Fitting a minibinder to a halobacterial Nudix hydrolase domain

A site that mixes nonpolar side chains, exposed backbone and charged groups poses a chemical problem: a binder must cover the oily surface while compensating the polar groups that it deprives of water. The target here, a Nudix hydrolase domain-containing protein from Halobacteria, presented such a site across several strands, adjoining loops and a helix.

Target sequence: MTEFESVAAKVDSHAAVGITNDDGEVLLMNDGSHGWTLIAFPVDPTEDWTAVTRQEAESLLDVTVVLERIETVRRIDFHPESDNDQRFSIYHVIFNASIEGDVVVAESETTTDEDLTLKWFDSVPDNQEDEVADDIERFLEA

Starting minibinder, 63 residues: PEEYEIFADNDKYYLQAFKKGDKYYLLLYEKREGEVFYFPFSDKELLEDFRQHIEEELEEEEQ

Co-folded model of the target and the binder:
């Protein structure tokens, strides 16, 4: 399996959430498979972008989440070699959000595929793809 | 749809917001590709943010 085939098999749009604290750090997640990224969730074509993103973020963080604004939107086009010869697009939306309460973060250095960890970062982690790094960096300039 | 606002209608795309029921929708029709997208939002201000970013993205593609 290649990264392209993995992405092509997943055709859902995604919403990501940028959350910062008073020390200028950004909250990232790591599920053991993709390194440190912004918190992100899939959004199905019929789903409400606002409702899904808030609900999923609150469920993950166990605090109230307020979506403040959209930081950026990227459109990703796919050209499958299927017999339909159709192009299709998905959208990745990055929300700027705030929280009410304290998020429990892990101090563990070890991450497994079954464990999801949350940690505050004051800089972009190493070894990120350019787009992931750009997304994170947007929230470190505050 | 009962209320709507058209933001763009050119040879490449059509972009409109409308309300249906309790939700707001942004409709994007990409004319060259023949694709139609609906983006549901329960927050009008966030829909307007989304629209603004979508127009910027679409304008970059025209180069």
């Amino acid at each position: 399996m290649t990264e392209f085939e993995s992405v092509a098999a997943k055709v859902d749009s995604h919403a990501a959430v940028g959350i910062t604290n008073d020390d200028g750090e950004v909250l990232l997640m790591n599920d053991g498979s993709h390194g440190w990224t912004l918190i992100a969730f899939p959004v199905d074509p019929t789903e409400d972008w606002t409702a899904v993103t808030r609900q999923e973020a609150e469920s993950l963080l166990d605090v109230t989440v307020v979506l403040e604004r959209i930081e950026t939107v990227r459109r990703i086009d796919f050209h499958p070699e299927s017999d339909n010869d159709q192009r299709f697009s998905i959208y990745h939306v990055i929300f700027n959000a705030s929280i009410e309460g304290d998020v429990v973060v892990a101090e563990s250095e070890t991450t497994t595929d079954e464990d999801l960890t949350l940690k505050w970062f004051d800089s972009v982690p190493d070894n990120q793809e350019d787009e992931v790094a750009d997304d994170i960096e947007r929230f470190l300039e505050a | 749809p009962e209320e709507y606002e058209i933001f763009a209608d050119n040879d490449k795309y059509y972009l409109q917001a409308f309300k249906k029921g309790d939700k707001y929708y942004l409709l994007l029709y990409e004319k060259r590709e023949g694709e139609v997208f609906y983006f549901p939002f329960s927050d009008k201000e966030l829909l307007e943010d989304f629209r603004q970013h979508i127009e910027e993205e679409l304008e970059e593609e025209e180069q």

All structures and effects were computed, and none was confirmed by experiment.

Initially, the binder's fourth strand lay against target Trp49 and Tyr91, and its helix ran along target Ile70 to Arg75. Each trial made one or more swaps in the parent sequence, meaning the best binder design so far, and was compared with it.

Trial 1. The predicted effect of Leu46Met on binding was negative. In the binder's helix, leucine had nestled among target Thr50, Leu67, Arg69 and Phe95. Methionine exchanged Thr50 and Phe95 for target Glu68 and Ile70, suggesting that an unbranched chain fitted this pocket less well.

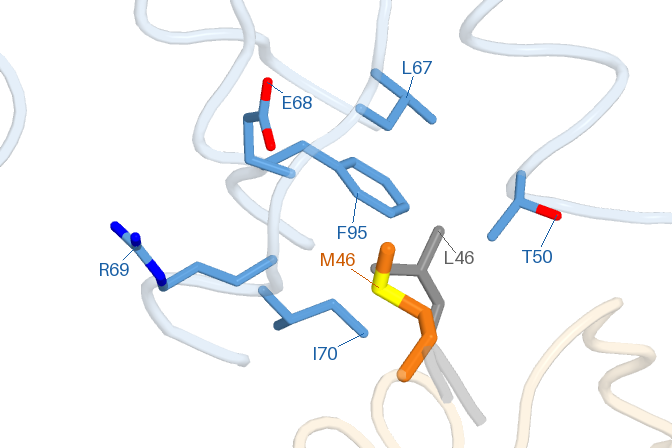
Leu46Met, with the old side chain gray, the new one orange and target residues, including Thr50, Leu67 and Phe95, blue. Throughout, dashed lines are the polar contacts of just the one model drawn; the text goes by what most predictions agree on, which may be fewer bonds.

Trial 2. Together, Lys23Arg, His53Phe, Ile54Met and Leu58Phe hurt predicted binding. Arginine preserved the salt bridge to target Asp48, and binder Phe58 leaned on target Arg75. However, binder position 53 lost its hydrogen bond to the target Ile70 backbone, and position 54 left target Val73. Either loss could have contributed.

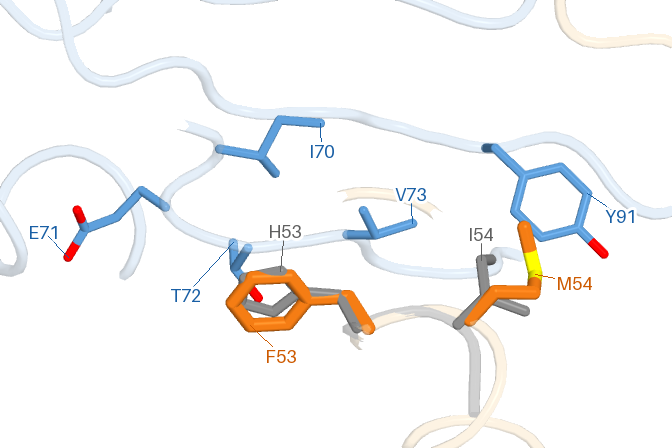
His53Phe and Ile54Met beside target Ile70, Val73 and Tyr91.

Trial 3. With Leu46Tyr, modelled binding deteriorated sharply relative to the parent sequence. The variant could not be placed reliably, but a bulky phenol plausibly exceeded the space between target Leu67, Arg69 and Phe95.

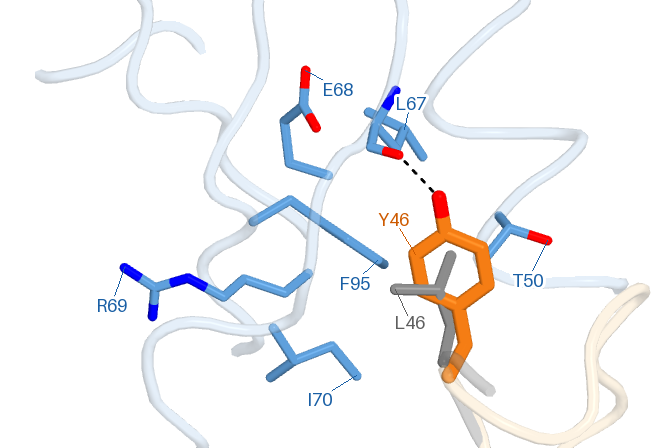
Leu46Tyr among target Leu67, Arg69 and Phe95.

Trial 4. The Glu61Asp variant was about equal to the parent sequence in predicted binding and was not kept. At this helix position, either acid paired with target Arg75 while lying near the like charge of target Asp77.

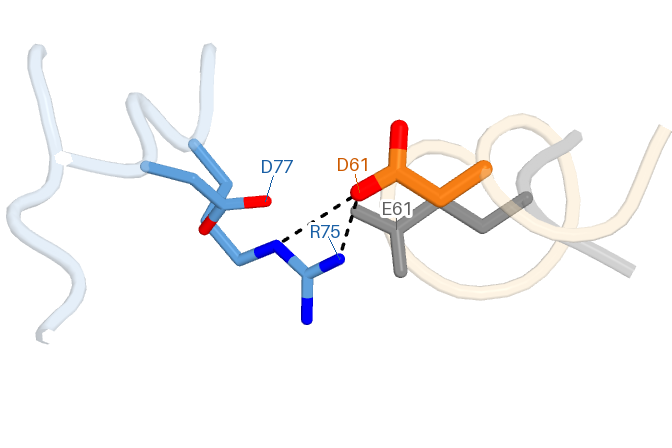
Glu61Asp near target Arg75 and Asp77.

Trial 5. When given Phe37Asp, Ser42His, Leu46Met and Glu61Arg, the binder was expected to bind less strongly. Aspartate gave up the ring's packing against target Ser89 and Tyr91, while arginine paired with target Asp77 but faced the positive Arg75. Histidine added packing on target Asp48 and Thr50, and methionine on target Ile70. No single swap could be blamed.

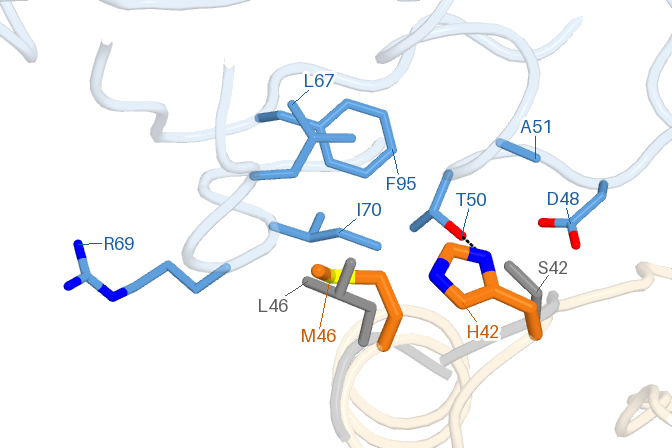
Leu46Met and Ser42His with target Asp48, Thr50, Leu67 and Phe95.

Trial 6. Relative to the parent sequence, Phe39Met made a poorer predicted binder. The phenyl ring on the fourth strand had spanned target Trp49 and Tyr91, whereas methionine reached only Tyr91. A broad aromatic face probably joined them better.

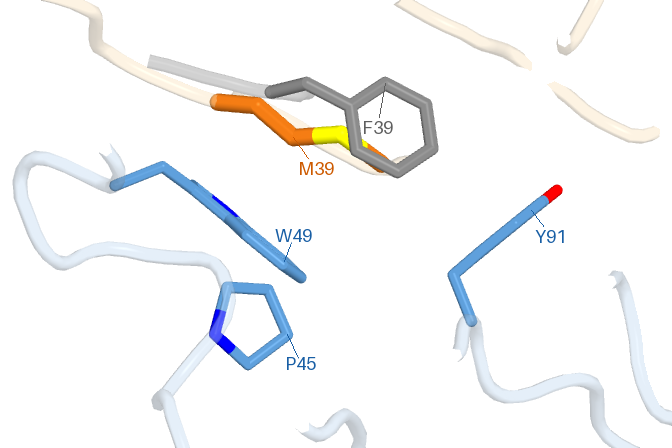
Phe39Met with target Pro45, Trp49 and Tyr91.

Trial 7. The computed effect of Glu30Phe, Glu35Asp, Phe50Tyr and Glu57Leu on binding was strongly negative, and no dependable structure emerged. Binder Glu35 and Glu57 had only grazed the target. Likelier causes were removing the acid at binder position 30, a partner of target Arg75, and bringing a hydroxyl toward nonpolar target Ile70, Val73 and Val93.

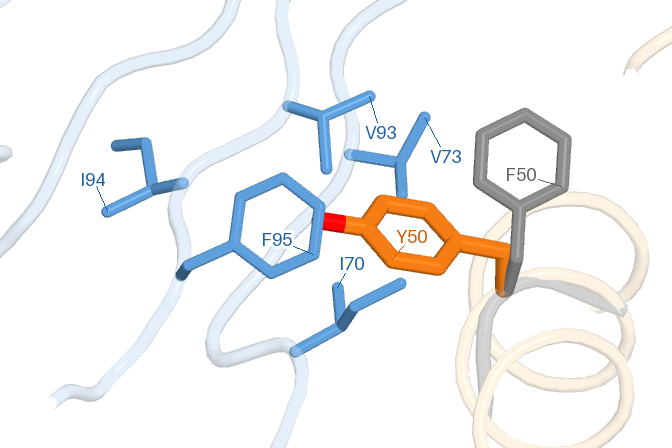
Phe50Tyr, overlaid on the earlier design's pose, with target Ile70, Val73 and Val93.

Trial 8. The Lys23Leu swap helped predicted binding and entered the parent sequence. This third-strand position lost its salt bridge to target Asp48 but still rested against it, while binder Leu28 and Glu30 gained contact with target Tyr91. Exposed salt bridges often contribute little, which may explain why this one was dispensable.

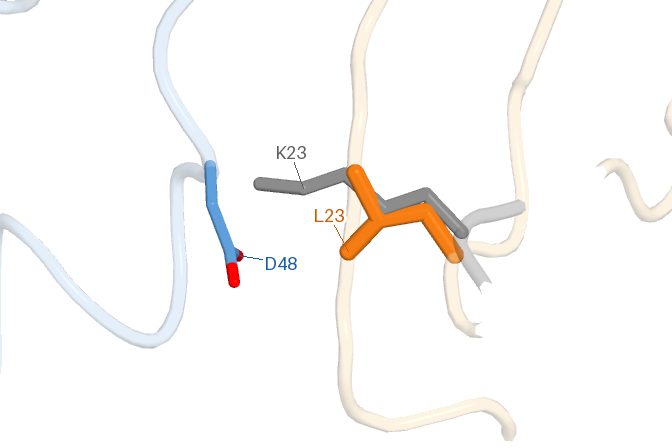
Lys23Leu beside target Asp48.

Trial 9. With Glu35Met, modelled binding remained essentially unchanged, and the parent sequence stood. Both side chains merely brushed target Arg87 and Phe88 from the fourth strand, so little appeared to be at stake.

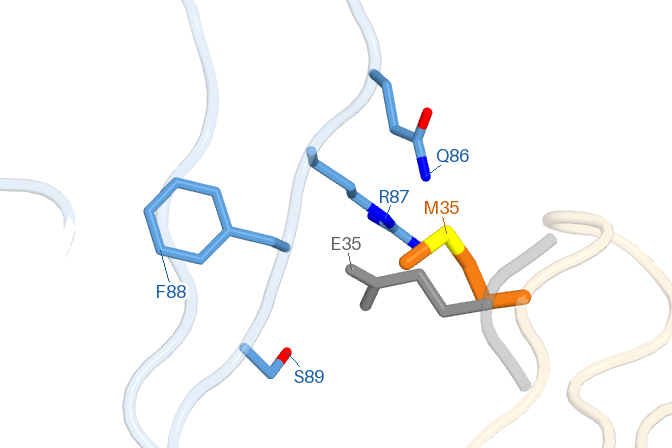
Glu35Met near target Arg87, Phe88 and Ser89.

Trial 10. The Leu46Val variant was a weaker predicted binder than the parent sequence. Valine touched target Ile70 and Phe95 but lost Leu67 and Arg69, apparently being too short to span the pocket.

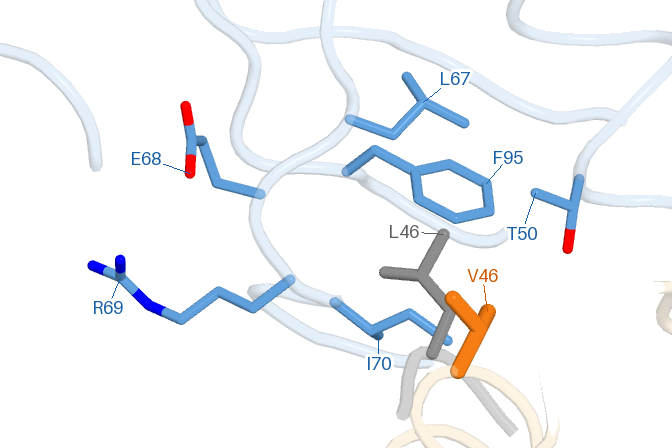
Leu46Val among target Leu67, Arg69, Ile70 and Phe95.

Trial 11. When given Glu57Gln, the binder was expected to bind more strongly, and the swap was kept. In the parent's helix, glutamate had lain against target Arg74 and Arg75, hydrogen bonding to the latter's backbone. Glutamine instead packed against target Val73 and bonded to its backbone. An amide can donate a hydrogen bond, unlike a carboxylate, which may have suited this strand.

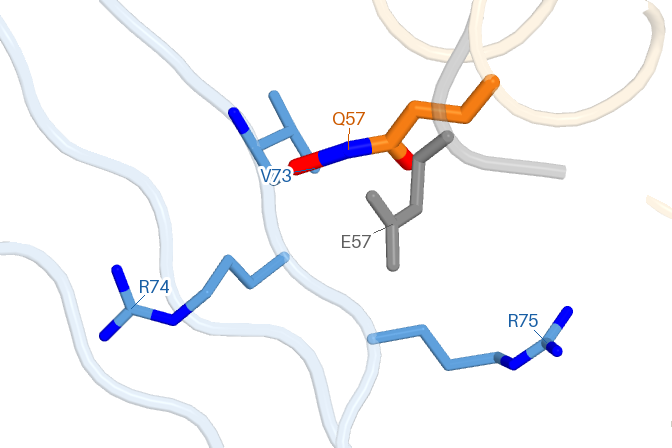
Glu57Gln alongside target Val73, Arg74 and Arg75.

Trial 12. Relative to the new parent sequence, Leu46Met made a much poorer predicted binder. Methionine retained leucine's partners and added target Glu68, but binder Phe39, Phe41 and Asp43 lost their packing on target Trp49, Ile70 and Thr50, respectively. The longer chain may have unsettled the neighboring interface.

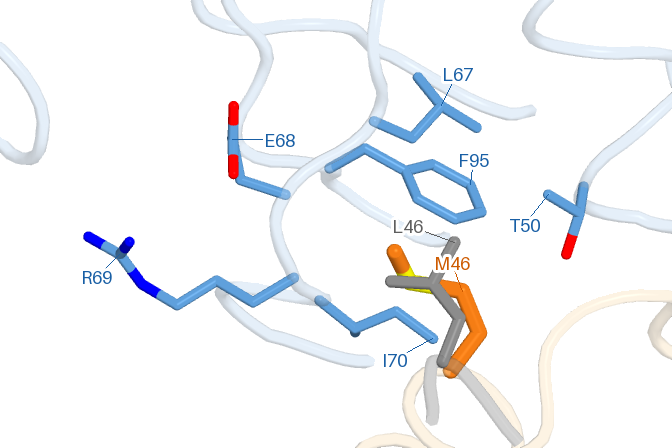
Leu46Met with target Leu67, Glu68, Arg69 and Phe95.

Trial 13. The predicted effect of Phe37Met, Phe39Lys, Pro40Arg and Asp43Val on binding was strongly negative. The variant's placement was too uncertain to interpret. These swaps removed rings that had covered target Trp49 and Tyr91, a proline whose backbone bonded to Trp49, and an aspartate touching target Thr50, so several losses may have combined.

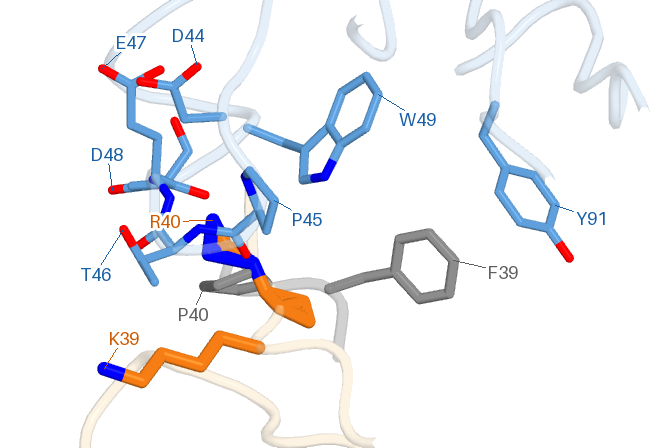
Pro40Arg and Phe39Lys, overlaid on the earlier design's pose, with target Glu47, Trp49 and Tyr91.

Trial 14. The Asp43Thr swap greatly hurt predicted binding. Aspartate, in the loop before the binder's helix, had rested on target Thr50. Threonine found no lasting partner, and binder Leu46 slipped off target Leu67. These small changes did not fully explain so large an effect.

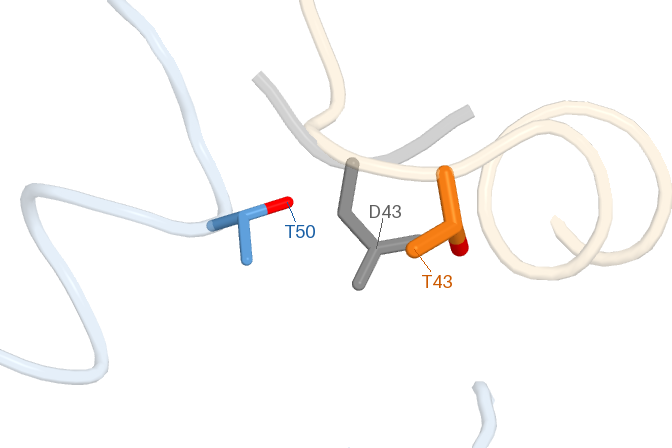
Asp43Thr near target Thr50.

Trial 15. With Glu61Ala, computed binding stayed about level, and the swap was not retained. Alanine gave up the salt bridge to target Arg75, but binder Glu35 formed one instead, perhaps compensating.

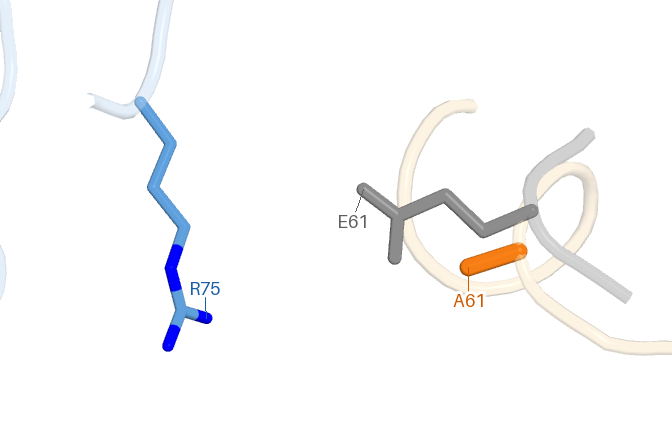
Glu61Ala near target Arg75.

Trial 16. The variant with Glu30Phe, Phe39Met, Pro40Tyr and Ser42Gln was a far weaker predicted binder than the parent sequence. It yielded no trustworthy arrangement. Phe39Met had already been unfavorable alone, and the other swaps removed a partner of target Arg75 and may have disturbed hydrogen bonds to target Asp48 and Trp49.

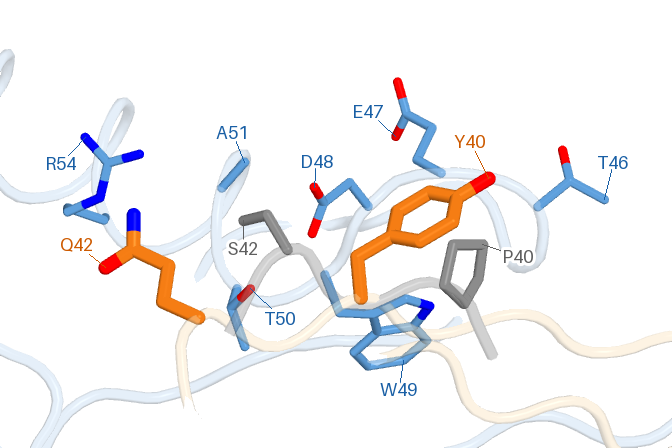
Pro40Tyr and Ser42Gln, overlaid on the earlier design's pose, with target Glu47, Asp48 and Trp49.

Trial 17. When given Ala17Ser, Glu30Asp, Glu33Asp and Asp49Gln, the binder was expected to bind more strongly, and all four swaps were kept. Binder Asp30 still paired with target Arg75, and Asp33, in a binder loop, gained a salt bridge to target Arg87. In the helix, Gln49 preserved the hydrogen bond to the target Ile70 backbone and added packing on target Arg69. Binder Ser17 made no consistent contact. The credit could not be divided.

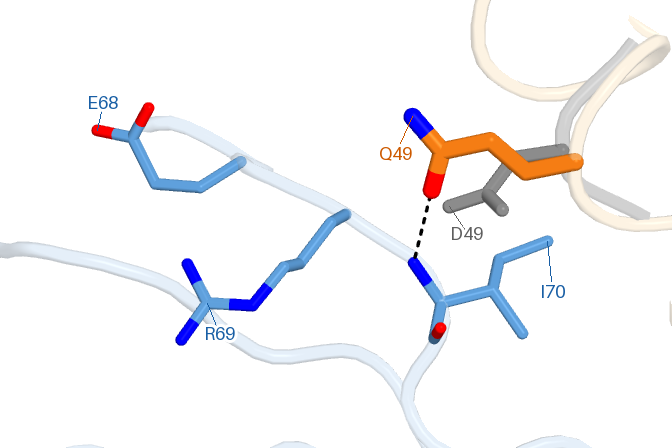
Asp49Gln beside target Glu68, Arg69 and Ile70.

Trial 18. Relative to the parent sequence, Phe41His made a poorer predicted binder. From the fourth strand, phenylalanine had contacted target Trp49, Ile70 and Phe95. Histidine kept only Trp49, and its new hydrogen bond to target Thr50 seemingly did not repay the lost nonpolar packing.

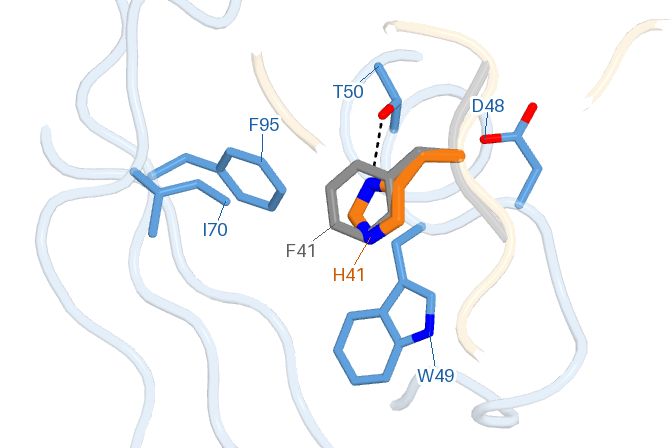
Phe41His among target Trp49, Thr50, Ile70 and Phe95.

The best design came from trial 17 and carried Ala17Ser, Lys23Leu, Glu30Asp, Glu33Asp, Asp49Gln and Glu57Gln. Its predicted binding was far better than that of the starting design, and its interface was modelled with confidence.

Final sequence: PEEYEIFADNDKYYLQSFKKGDLYYLLLYDKRDGEVFYFPFSDKELLEQFRQHIEEQLEEEEQ

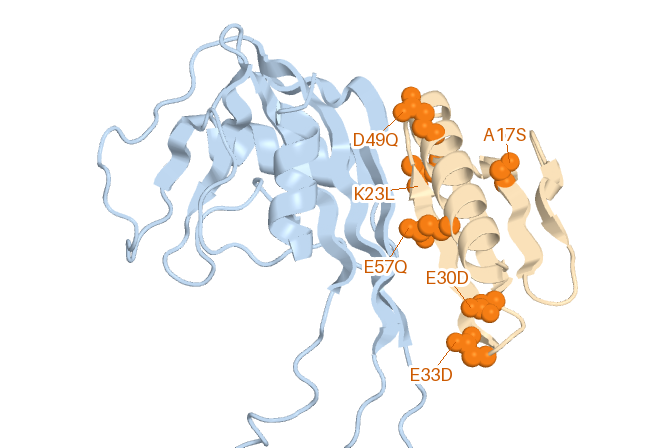
The final complex, with the target pale blue, the binder pale orange and side chains that differ from the start as orange spheres.

The predictions favored a binder with a closely fitted nonpolar center. Binder Phe37, Phe39 and Phe41 covered the surface around target Trp49 and Tyr91, and Phe50 covered target Ile70, Val73 and Val93, although only positions 39 and 41 were tested alone. Binder position 46 preferred leucine to methionine, valine or tyrosine. Binder Pro40 and Ser42 supplied hydrogen bonds to target Trp49 and Asp48, and the adjacent position 43 strongly preferred aspartate to threonine.

Around this center, the predictions favored leucine at binder position 23 and glutamine at 57, which joined binder Gln49 and His53 in hydrogen bonding to the target backbone. The best design placed acids at 30 and 33 opposite target Arg75 and Arg87, whereas binder positions 35 and 61 tolerated the single swaps tried. The changes to avoid, on these predictions, were replacing the central phenylalanines, reshaping Leu46 and disturbing the loop between the binder's fourth strand and its helix.